The starting design was a 93-residue minibinder that sat with two helices against a helical, largely hydrophobic patch of WcaF, a putative colanic acid biosynthesis acetyltransferase from bacteria. Nothing was measured, and all structures and effects on binding were computed predictions.

Target sequence: MNRTTDLSVYTTGDFNTGAGALKRLLWFIINVFFFINPLNPVNSLKIAFLRAFGAKIGKGVVVKPSVNIKYPWKLSVGDYTWIGENAWIDNLAEVTIGKNCCISQGAMLLCGNHNFKKSTFDLITLPIILEDGAWVGAHSVVCPGVTCFTHSVLAVNSVATKNLDPFSIYQGNPALKVKDRIIE

Starting binder sequence: GRRRLTADDFMDEIRDVVELVDDDDDDEDDLIAALLILALLRAAFRLYDDFANENGDIDFSDDERREIERSLDRAEAEAERRLEAARRRRRRR

The two are predicted to dock like this:
């Protein structure tokens, strides 16, 4: 008798998208045409759409072209934060980003995971928090449930599987602290 | 049911857009976003109504269709009026 993965019985369980089907459809269309689509250079229109769909967006926030955002109503972004080109905020759970953060090109904030120990492949969702001044490097990944504490740095192409200490630079997969961040 | 969209589902989304227009300090981008969302809502409603009727799933009453279309028309007209006024104020500066 062997236990194997059986996706035919997979369910999302108690997962709550946070919005009805019509709102999710409307956002899907807007996300594709105005966010993922690089042809919309107008940042203020992106911010207007995010707020219209329930995101809490501070002043001076920049959303670069080709950004993919799953559920605006589960997103908070503080003042002056930059969200770089091709960033993917897959916020199946709450994503809270402080002020003066930088999410660099192609970075991923992934709130979802699956229980690989179960044949049912159960969905797990956990929030992500980037505190003020946190910097998520290009093509890096922040995993479900991670807090990047104030002014922490996740280096280019790194994977944060655990919390990042304040004012600390982390590198690798899994990312480990390599030095302190000193701001002059 | 949960597998079907109701008239209230559409009216709820229209109301959210109306609140965006009403709470707006006449920011042009908020008004443009509102108009685009209203256009999407109208298209979605008309497509869903057509498919539901063809498949026998949902048959919106004539009163429900009229209420949705009128609400979209009113929200659109108000957003357009405010957008034109905001653009006039910007051009005078």
């Amino acid at each position: 008798m062997n236990r194997t993965t059986d996706l035919s019985v997979y369910t999302t369980g108690d997962f709550n998208t946070g919005a009805g089907a019509l709102k999710r459809l409307l956002w899907f269309i807007i996300n594709v045409f105005f966010f993922i689509n690089p042809l919309n250079p107008v940042n203020s229109l992106k911010i207007a759409f995010l707020r219209a769909f329930g995101a809490k967006i501070g002043k001076g926030v920049v959303v670069k072209p080709s950004v993919n955002i799953k559920y605006p109503w589960k997103l908070s972004v503080g003042d002056y934060t930059w969200i770089g080109e091709n960033a993917w905020i897959d916020n199946l759970a709450e994503v809270t980003i402080g002020k003066n953060c930088c999410i660099s090109q192609g970075a991923m904030l992934l709130c979802g995971n699956h229980n690989f120990k179960k044949s049912t492949f159960d969905l797990i969702t956990l929030p992500i928090i980037l505190e003020d001044g946190a910097w998520v490097g290009a093509h890096s990944v922040v995993c479900p449930g991670v807090t990047c504490f104030t002014h922490s740095v996740l280096a280019v192409n790194s994977v944060a599987t655990k919390n990042l200490d304040p004012f600390s630079i982390y590198q690798g997969n899994p990312a480990l602290k390599v030095k302190d961040r000193i701001i002059e | 049911g949960r597998r079907r969209l109701t008239a209230d589902d559409f009216m709820d989304e229209i109301r959210d857009v109306v609140e965006l227009v009403d709470d707006d300090d006449d920011d042009e981008d908020d008004l443009i976003a509102a108009l685009l969302i209203l256009a999407l809502l109208r298209a979605a409603f008309r497509l869903y109504d057509d498919f539901a009727n063809e498949n026998g799933d949902i048959d919106f009453s004539d009163d429900e269709r009229r209420e949705i279309e009128r609400s979209l028309d009113r929200a659109e007209a108000e957003a357009e009026r405010r957008l034109e006024a905001a653009r006039r104020r910007r051009r005078r500066r």

The binder's second helix supplied most of the packing. Its Ile32, Ala33, Leu36 and Ile37 covered target Phe34, Leu45, Ala48, Phe49 and Phe53, while its Leu40 and Leu41 met target Leu22, Leu26, Ile29 and Ile30. Binder Asp29 hydrogen-bonded to target Ser44. On the first helix, binder Glu13 lay across target Leu22, Lys23 and Leu26, and binder Asp16 formed a salt bridge with that lysine. Binder Phe10 and the loop residue Leu5 also rested on target Leu22. Each variant was built on the current lead, initially this design, and compared with it.

Leu20Gly + Asp30Gln was, as I read the prediction, a non-event for binding. Binder Leu20 had only grazed target Ala52, and glutamine brushed target Ala48 as lightly as aspartate had, so there was probably little to lose. Binder Glu13 came off target Leu26. The starting design stayed the current lead.

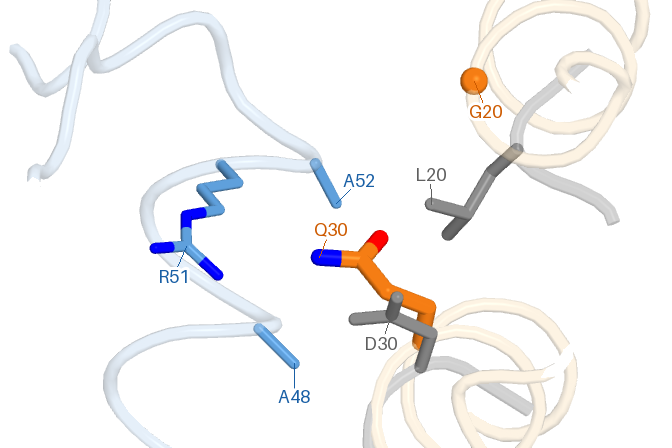
Asp30Gln and Leu20Gly, with old side chains in gray, new ones in orange, and target Ala48, Arg51 and Ala52 in blue. The close-ups each come from a single predicted structure, whose polar contacts are dashed; the text counts only contacts that most of the models share.

Predicted binding after Asp9Leu + Leu36Val was sharply reduced. The shorter valine still reached target Phe34 and Phe49, and binder position 9 still skimmed target Leu22. Elsewhere, binder Leu5 lost target Leu22 and binder Glu13 lost target Leu26. That suggested a shift in seating, which could not be assigned to either swap.

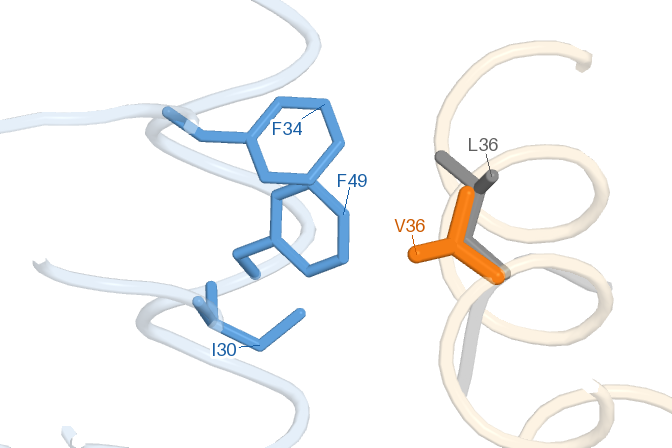
Leu36Val beside target Ile30, Phe34 and Phe49.

In this binder, Phe10Ile + Ala33Leu greatly reduced modelled binding. The variant could not be placed reliably, so its contacts were unknown. Binder Ala33 had fitted against target Ala48 and Phe49, where leucine may have been too bulky, though removing the aromatic ring from target Leu22 could also have mattered.

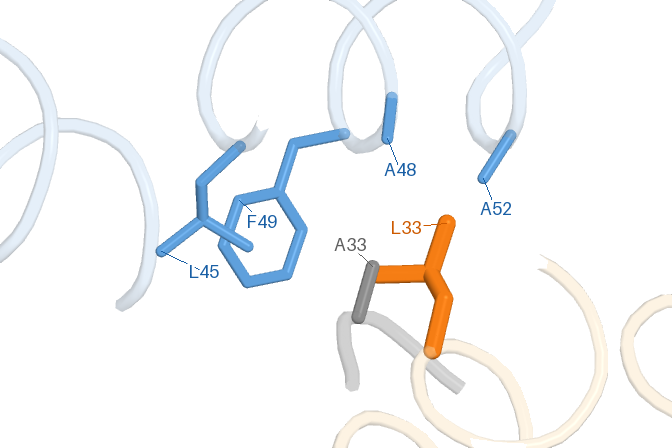
Ala33Leu among target Leu45, Ala48, Phe49 and Ala52.

Owing to Leu5His + Asp30Trp, the predicted complex weakened severely. Tryptophan found target Arg51, but the more polar histidine gave up the loop's hold on target Leu22, and binder Glu13 left target Leu26. The added contact apparently did not make up for the lost packing.

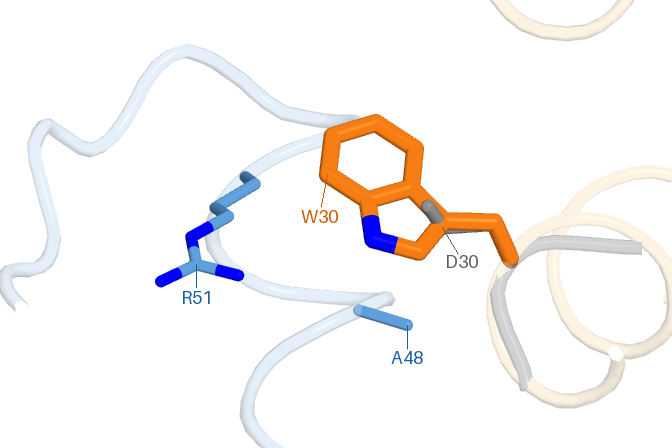
Asp30Trp with target Ala48 and Arg51.

Modelling of Glu13Asp + Leu40Arg placed it far below the current lead. No dependable arrangement of the complex emerged. Arginine brought a charge to where leucine had met target Ile29 and Ile30, a likely penalty, and aspartate shortened a side chain that had stretched across target Leu22, Lys23 and Leu26.

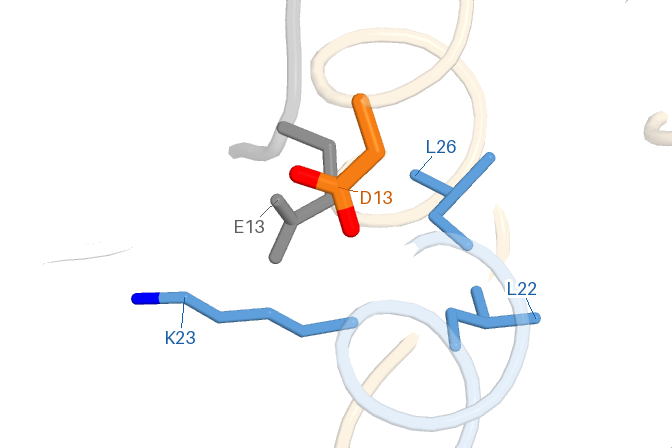
Glu13Asp next to target Leu22, Lys23 and Leu26.

The model said Glu13Ala + Leu40Ile weakened the interface greatly. Isoleucine kept target Ile29 and Ile30 and added target Leu26, and binder Leu36 picked up target Leu45. Alanine, however, hardly reached target Leu22, and binder Asp16 lost its salt bridge. These losses on the first helix seemed the likelier cause.

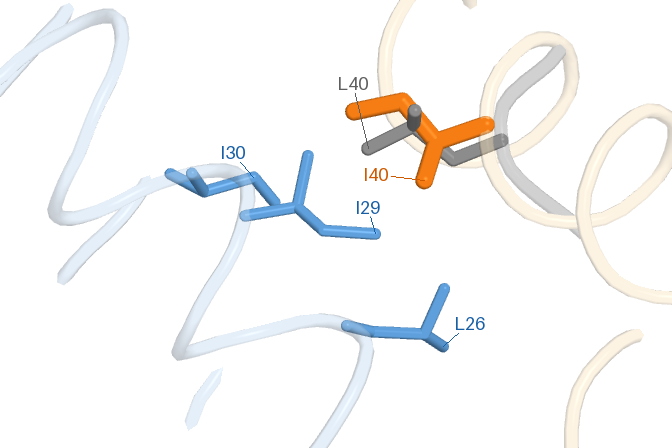
Leu40Ile against target Leu26, Ile29 and Ile30.

The way I saw it, Asp30Asn + Ala33Met was a heavy loss for predicted binding. The binder's placement became uncertain. Since an amide at binder position 30 had been tolerated earlier, I suspected the methionine of crowding target Ala48 and Phe49, where only a methyl group had sat.

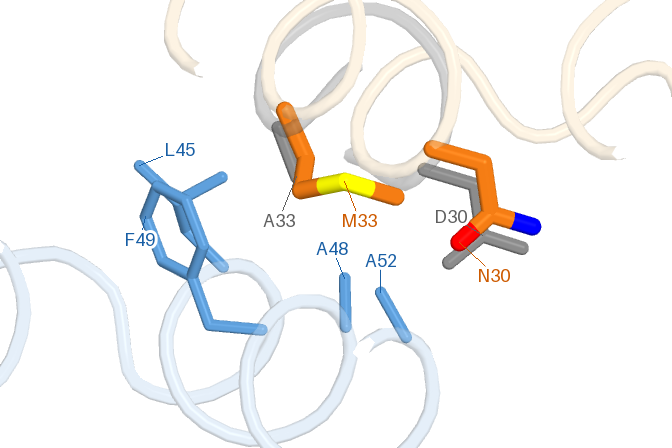
Ala33Met and Asp30Asn near target Leu45, Ala48, Phe49 and Ala52.

Binding after Glu13Gln + Leu36Thr was predicted to be about unchanged. Glutamine, similar in length to glutamate, stayed on target Leu22 and Lys23, though not Leu26. Threonine still met target Phe34 and Phe49. Binder Asp16 again lost its salt bridge, which suggested that this charge pair was dispensable. The variant was not kept.

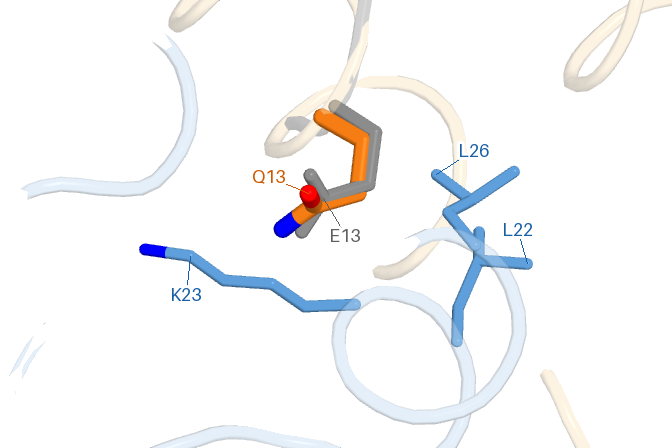
Glu13Gln alongside target Leu22, Lys23 and Leu26.

In this binder, Asp30Glu + Ala44Ile boosted predicted binding. Both swaps added reach on the second helix. Glutamate settled onto target Ala48, and isoleucine engaged target Leu25 where alanine had only grazed target Leu22. Binder Leu40 gained target Leu26, while binder Ile32 lost target Leu45. Wider hydrophobic coverage plausibly explained the gain, and the pair was carried forward in the current lead.

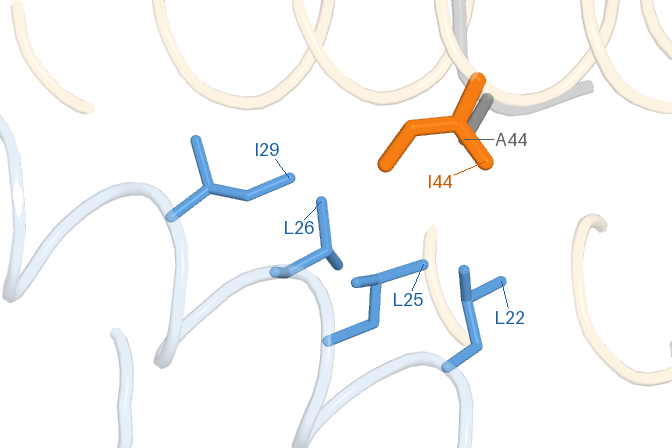
Ala44Ile among target Leu22, Leu25, Leu26 and Ile29.

With Phe10Tyr + Asp29Ser, the modelled complex stayed about as strong as before. Tyrosine kept an aromatic ring on target Leu22, and serine preserved the hydrogen bond to target Ser44, which apparently needed no negative charge. The current lead stood.

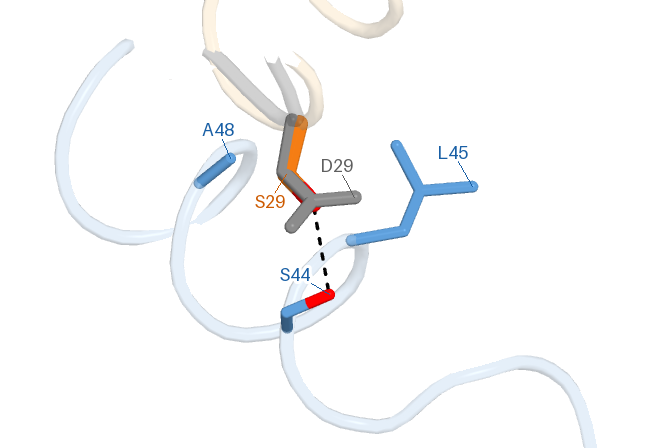
Asp29Ser by target Ser44, Leu45 and Ala48.

Computation put Asp9Lys + Ala33Tyr far below the current lead. No trustworthy binding geometry was found. A larger residue at binder position 33 had once more accompanied that result, pointing to a tight space against target Ala48 and Phe49, although the charge reversal at binder position 9 could have contributed.

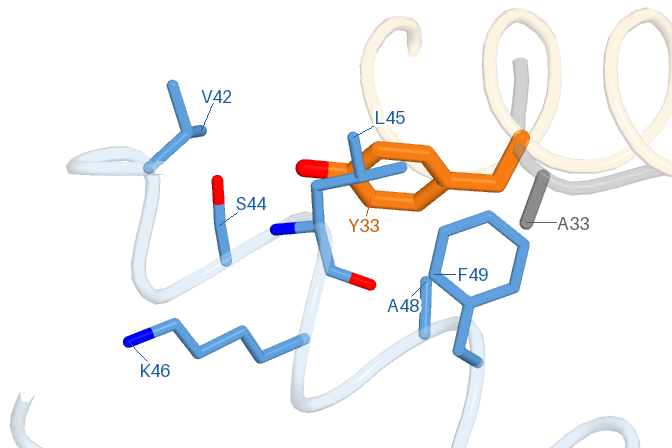
Ala33Tyr, laid onto the earlier design's pose, with target Ser44, Leu45, Ala48 and Phe49.

According to the model, Ile37Val + Leu40Gln weakened the interface. Valine held target Phe53 but lost target Phe49. Glutamine hydrogen-bonded to the backbone of target Leu26 and stayed on target Ile29, yet let go of target Ile30. The new bond probably could not repay the thinner hydrophobic packing.

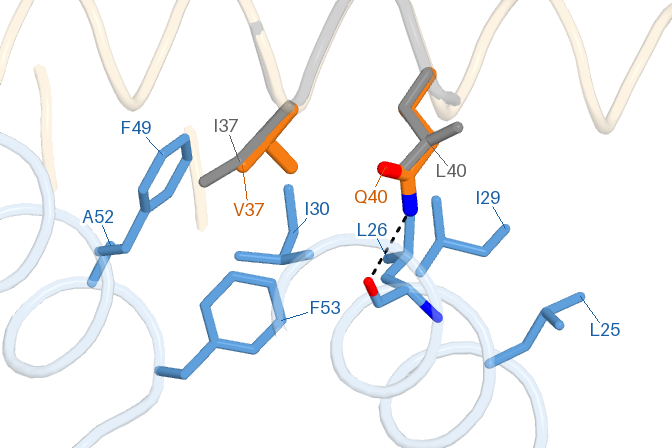
Leu40Gln and Ile37Val facing target Leu26, Ile29, Ile30, Phe49 and Phe53.

To my eye, Leu20Phe + Leu41Ile was a gain for predicted binding. In the current lead, binder Leu20 had rested on target Ala52 alone, whereas phenylalanine spread over target Ala48, Arg51 and Ala52. Isoleucine kept target Leu26 but not Leu22, and binder Glu30 came off target Ala48. The broad ring seemed the likelier contributor, but the swaps were not separated, and both joined the current lead.

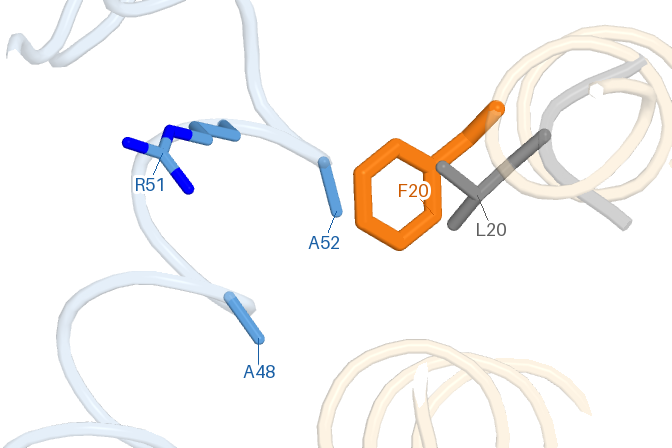
Leu20Phe beside target Ala48, Arg51 and Ala52.

Expected binding after Asp12Asn + Asp16Glu was essentially unchanged. Binder position 12 made no lasting contact in either form, and the longer glutamate maintained the salt bridge to target Lys23. Neither swap was retained.

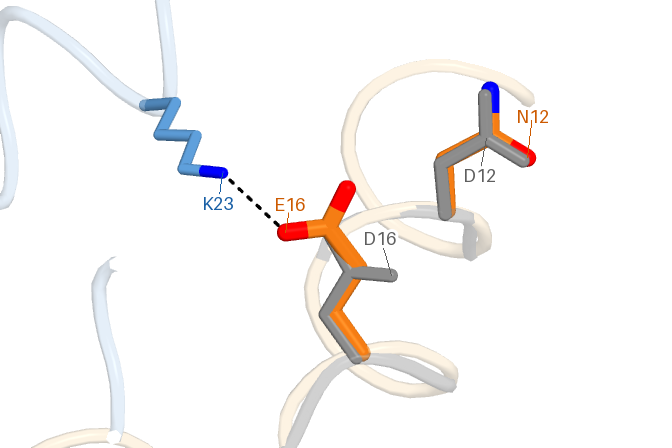
Asp16Glu and Asp12Asn with target Lys23.

In this binder, Leu5Gln + Asp29Asn cut computed binding steeply. Asparagine kept the hydrogen bond to target Ser44, but glutamine did not hold target Leu22. As with histidine earlier, a more polar residue at binder position 5 seemed to leave that leucine less covered.

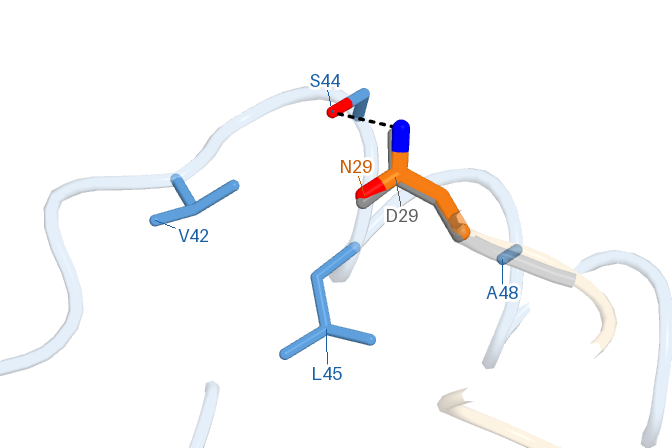
Asp29Asn near target Val42, Ser44, Leu45 and Ala48.

Following Phe10Tyr + Leu36Ile, the predicted complex held much as before. Tyrosine stayed on target Leu22, and isoleucine reached target Phe34 as well as Phe49, which had been the leucine's only partner in the current lead. Binder Leu5 gained target Ala21 while binder Leu40 lost target Leu26. The changes may have cancelled, and the variant was set aside.

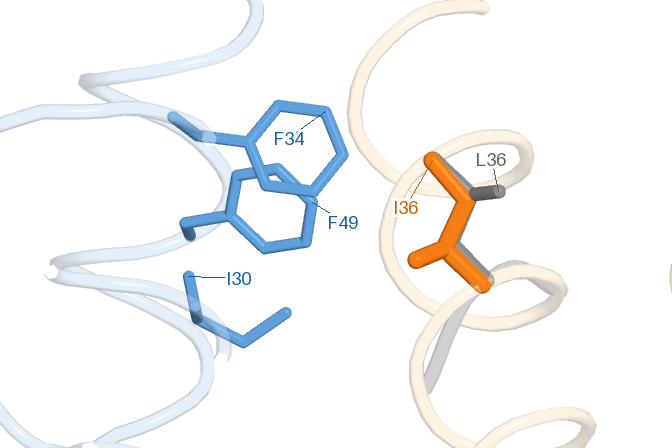
Leu36Ile against target Ile30, Phe34 and Phe49.

Modelling of Arg2Leu + Leu36Ile placed it level with the current lead, which remained in place. Neither residue at binder loop position 2 engaged the target steadily. Isoleucine again added target Phe34 as binder Leu40 lost target Leu26, seemingly an even trade.

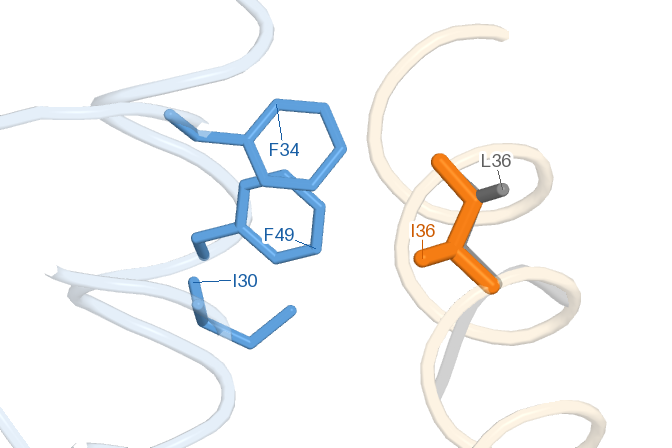
Leu36Ile in this variant, with target Ile30, Phe34 and Phe49.

The model indicated that Phe10Met + Phe20Tyr weakened the interface. Methionine still lay on target Leu22. Tyrosine kept target Arg51 and Ala52 but exchanged packing on target Ala48 for a hydrogen bond to its backbone. Partly burying a hydroxyl or losing the ring at binder position 10 might have been costly, but the contacts did not settle the cause.

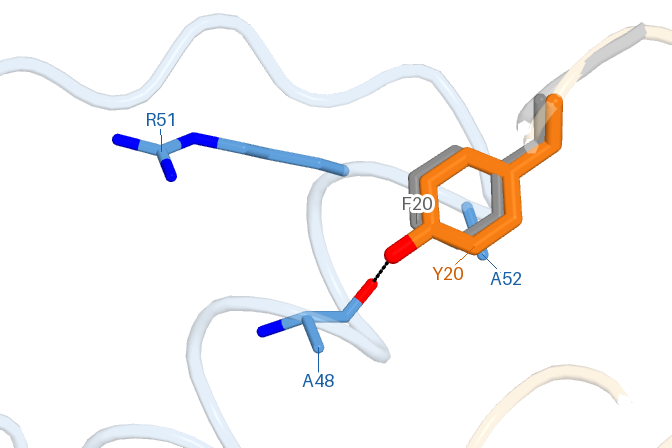
Phe20Tyr next to target Ala48, Arg51 and Ala52.

The best design overall carried Leu20Phe + Asp30Glu + Leu41Ile + Ala44Ile. It was predicted to bind far better than the starting design, with a confidently modelled interface.

Final binder sequence: GRRRLTADDFMDEIRDVVEFVDDDDDDEDELIAALLILALIRAIFRLYDDFANENGDIDFSDDERREIERSLDRAEAEAERRLEAARRRRRRR

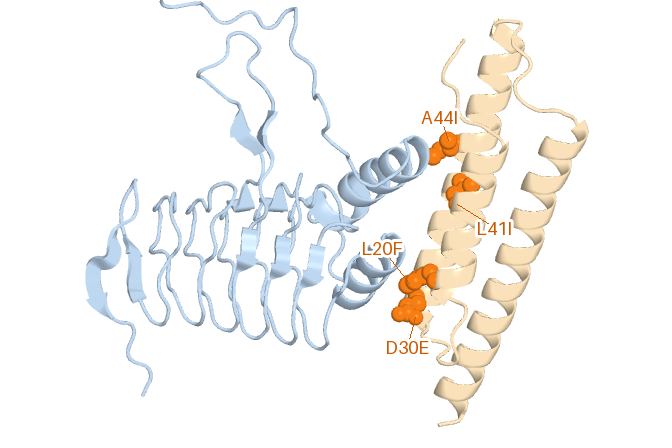
The whole final complex, with the target in pale blue, the binder in pale orange and the side chains that differ from the start as orange spheres.

Against this target, the predictions favored broad hydrophobic coverage, although swaps always came in pairs and the preference at any single position remained an inference. The binder's second helix carried the core, with Ile37 on target Phe49 and Phe53, Leu40 on target Leu26, Ile29 and Ile30, Ile41 on target Leu26, and Ile44 on target Leu22, Leu25 and Leu26. Around it, the favored binder had phenylalanine at position 20 over target Ala48, Arg51 and Ala52, and enclosed target Leu22 with leucine at 5, an aromatic ring at 10 and a side chain of glutamate's length at 13. Binder position 29 accepted aspartate or serine as a partner for target Ser44, position 16 took either acid, and position 36 tolerated isoleucine or threonine. The predictions argued against bulky replacements for binder Ala33, polar or charged residues at positions 5 and 40, and shorter side chains at 13 and 37, and they did not reward variants that traded nonpolar packing for a new hydrogen bond.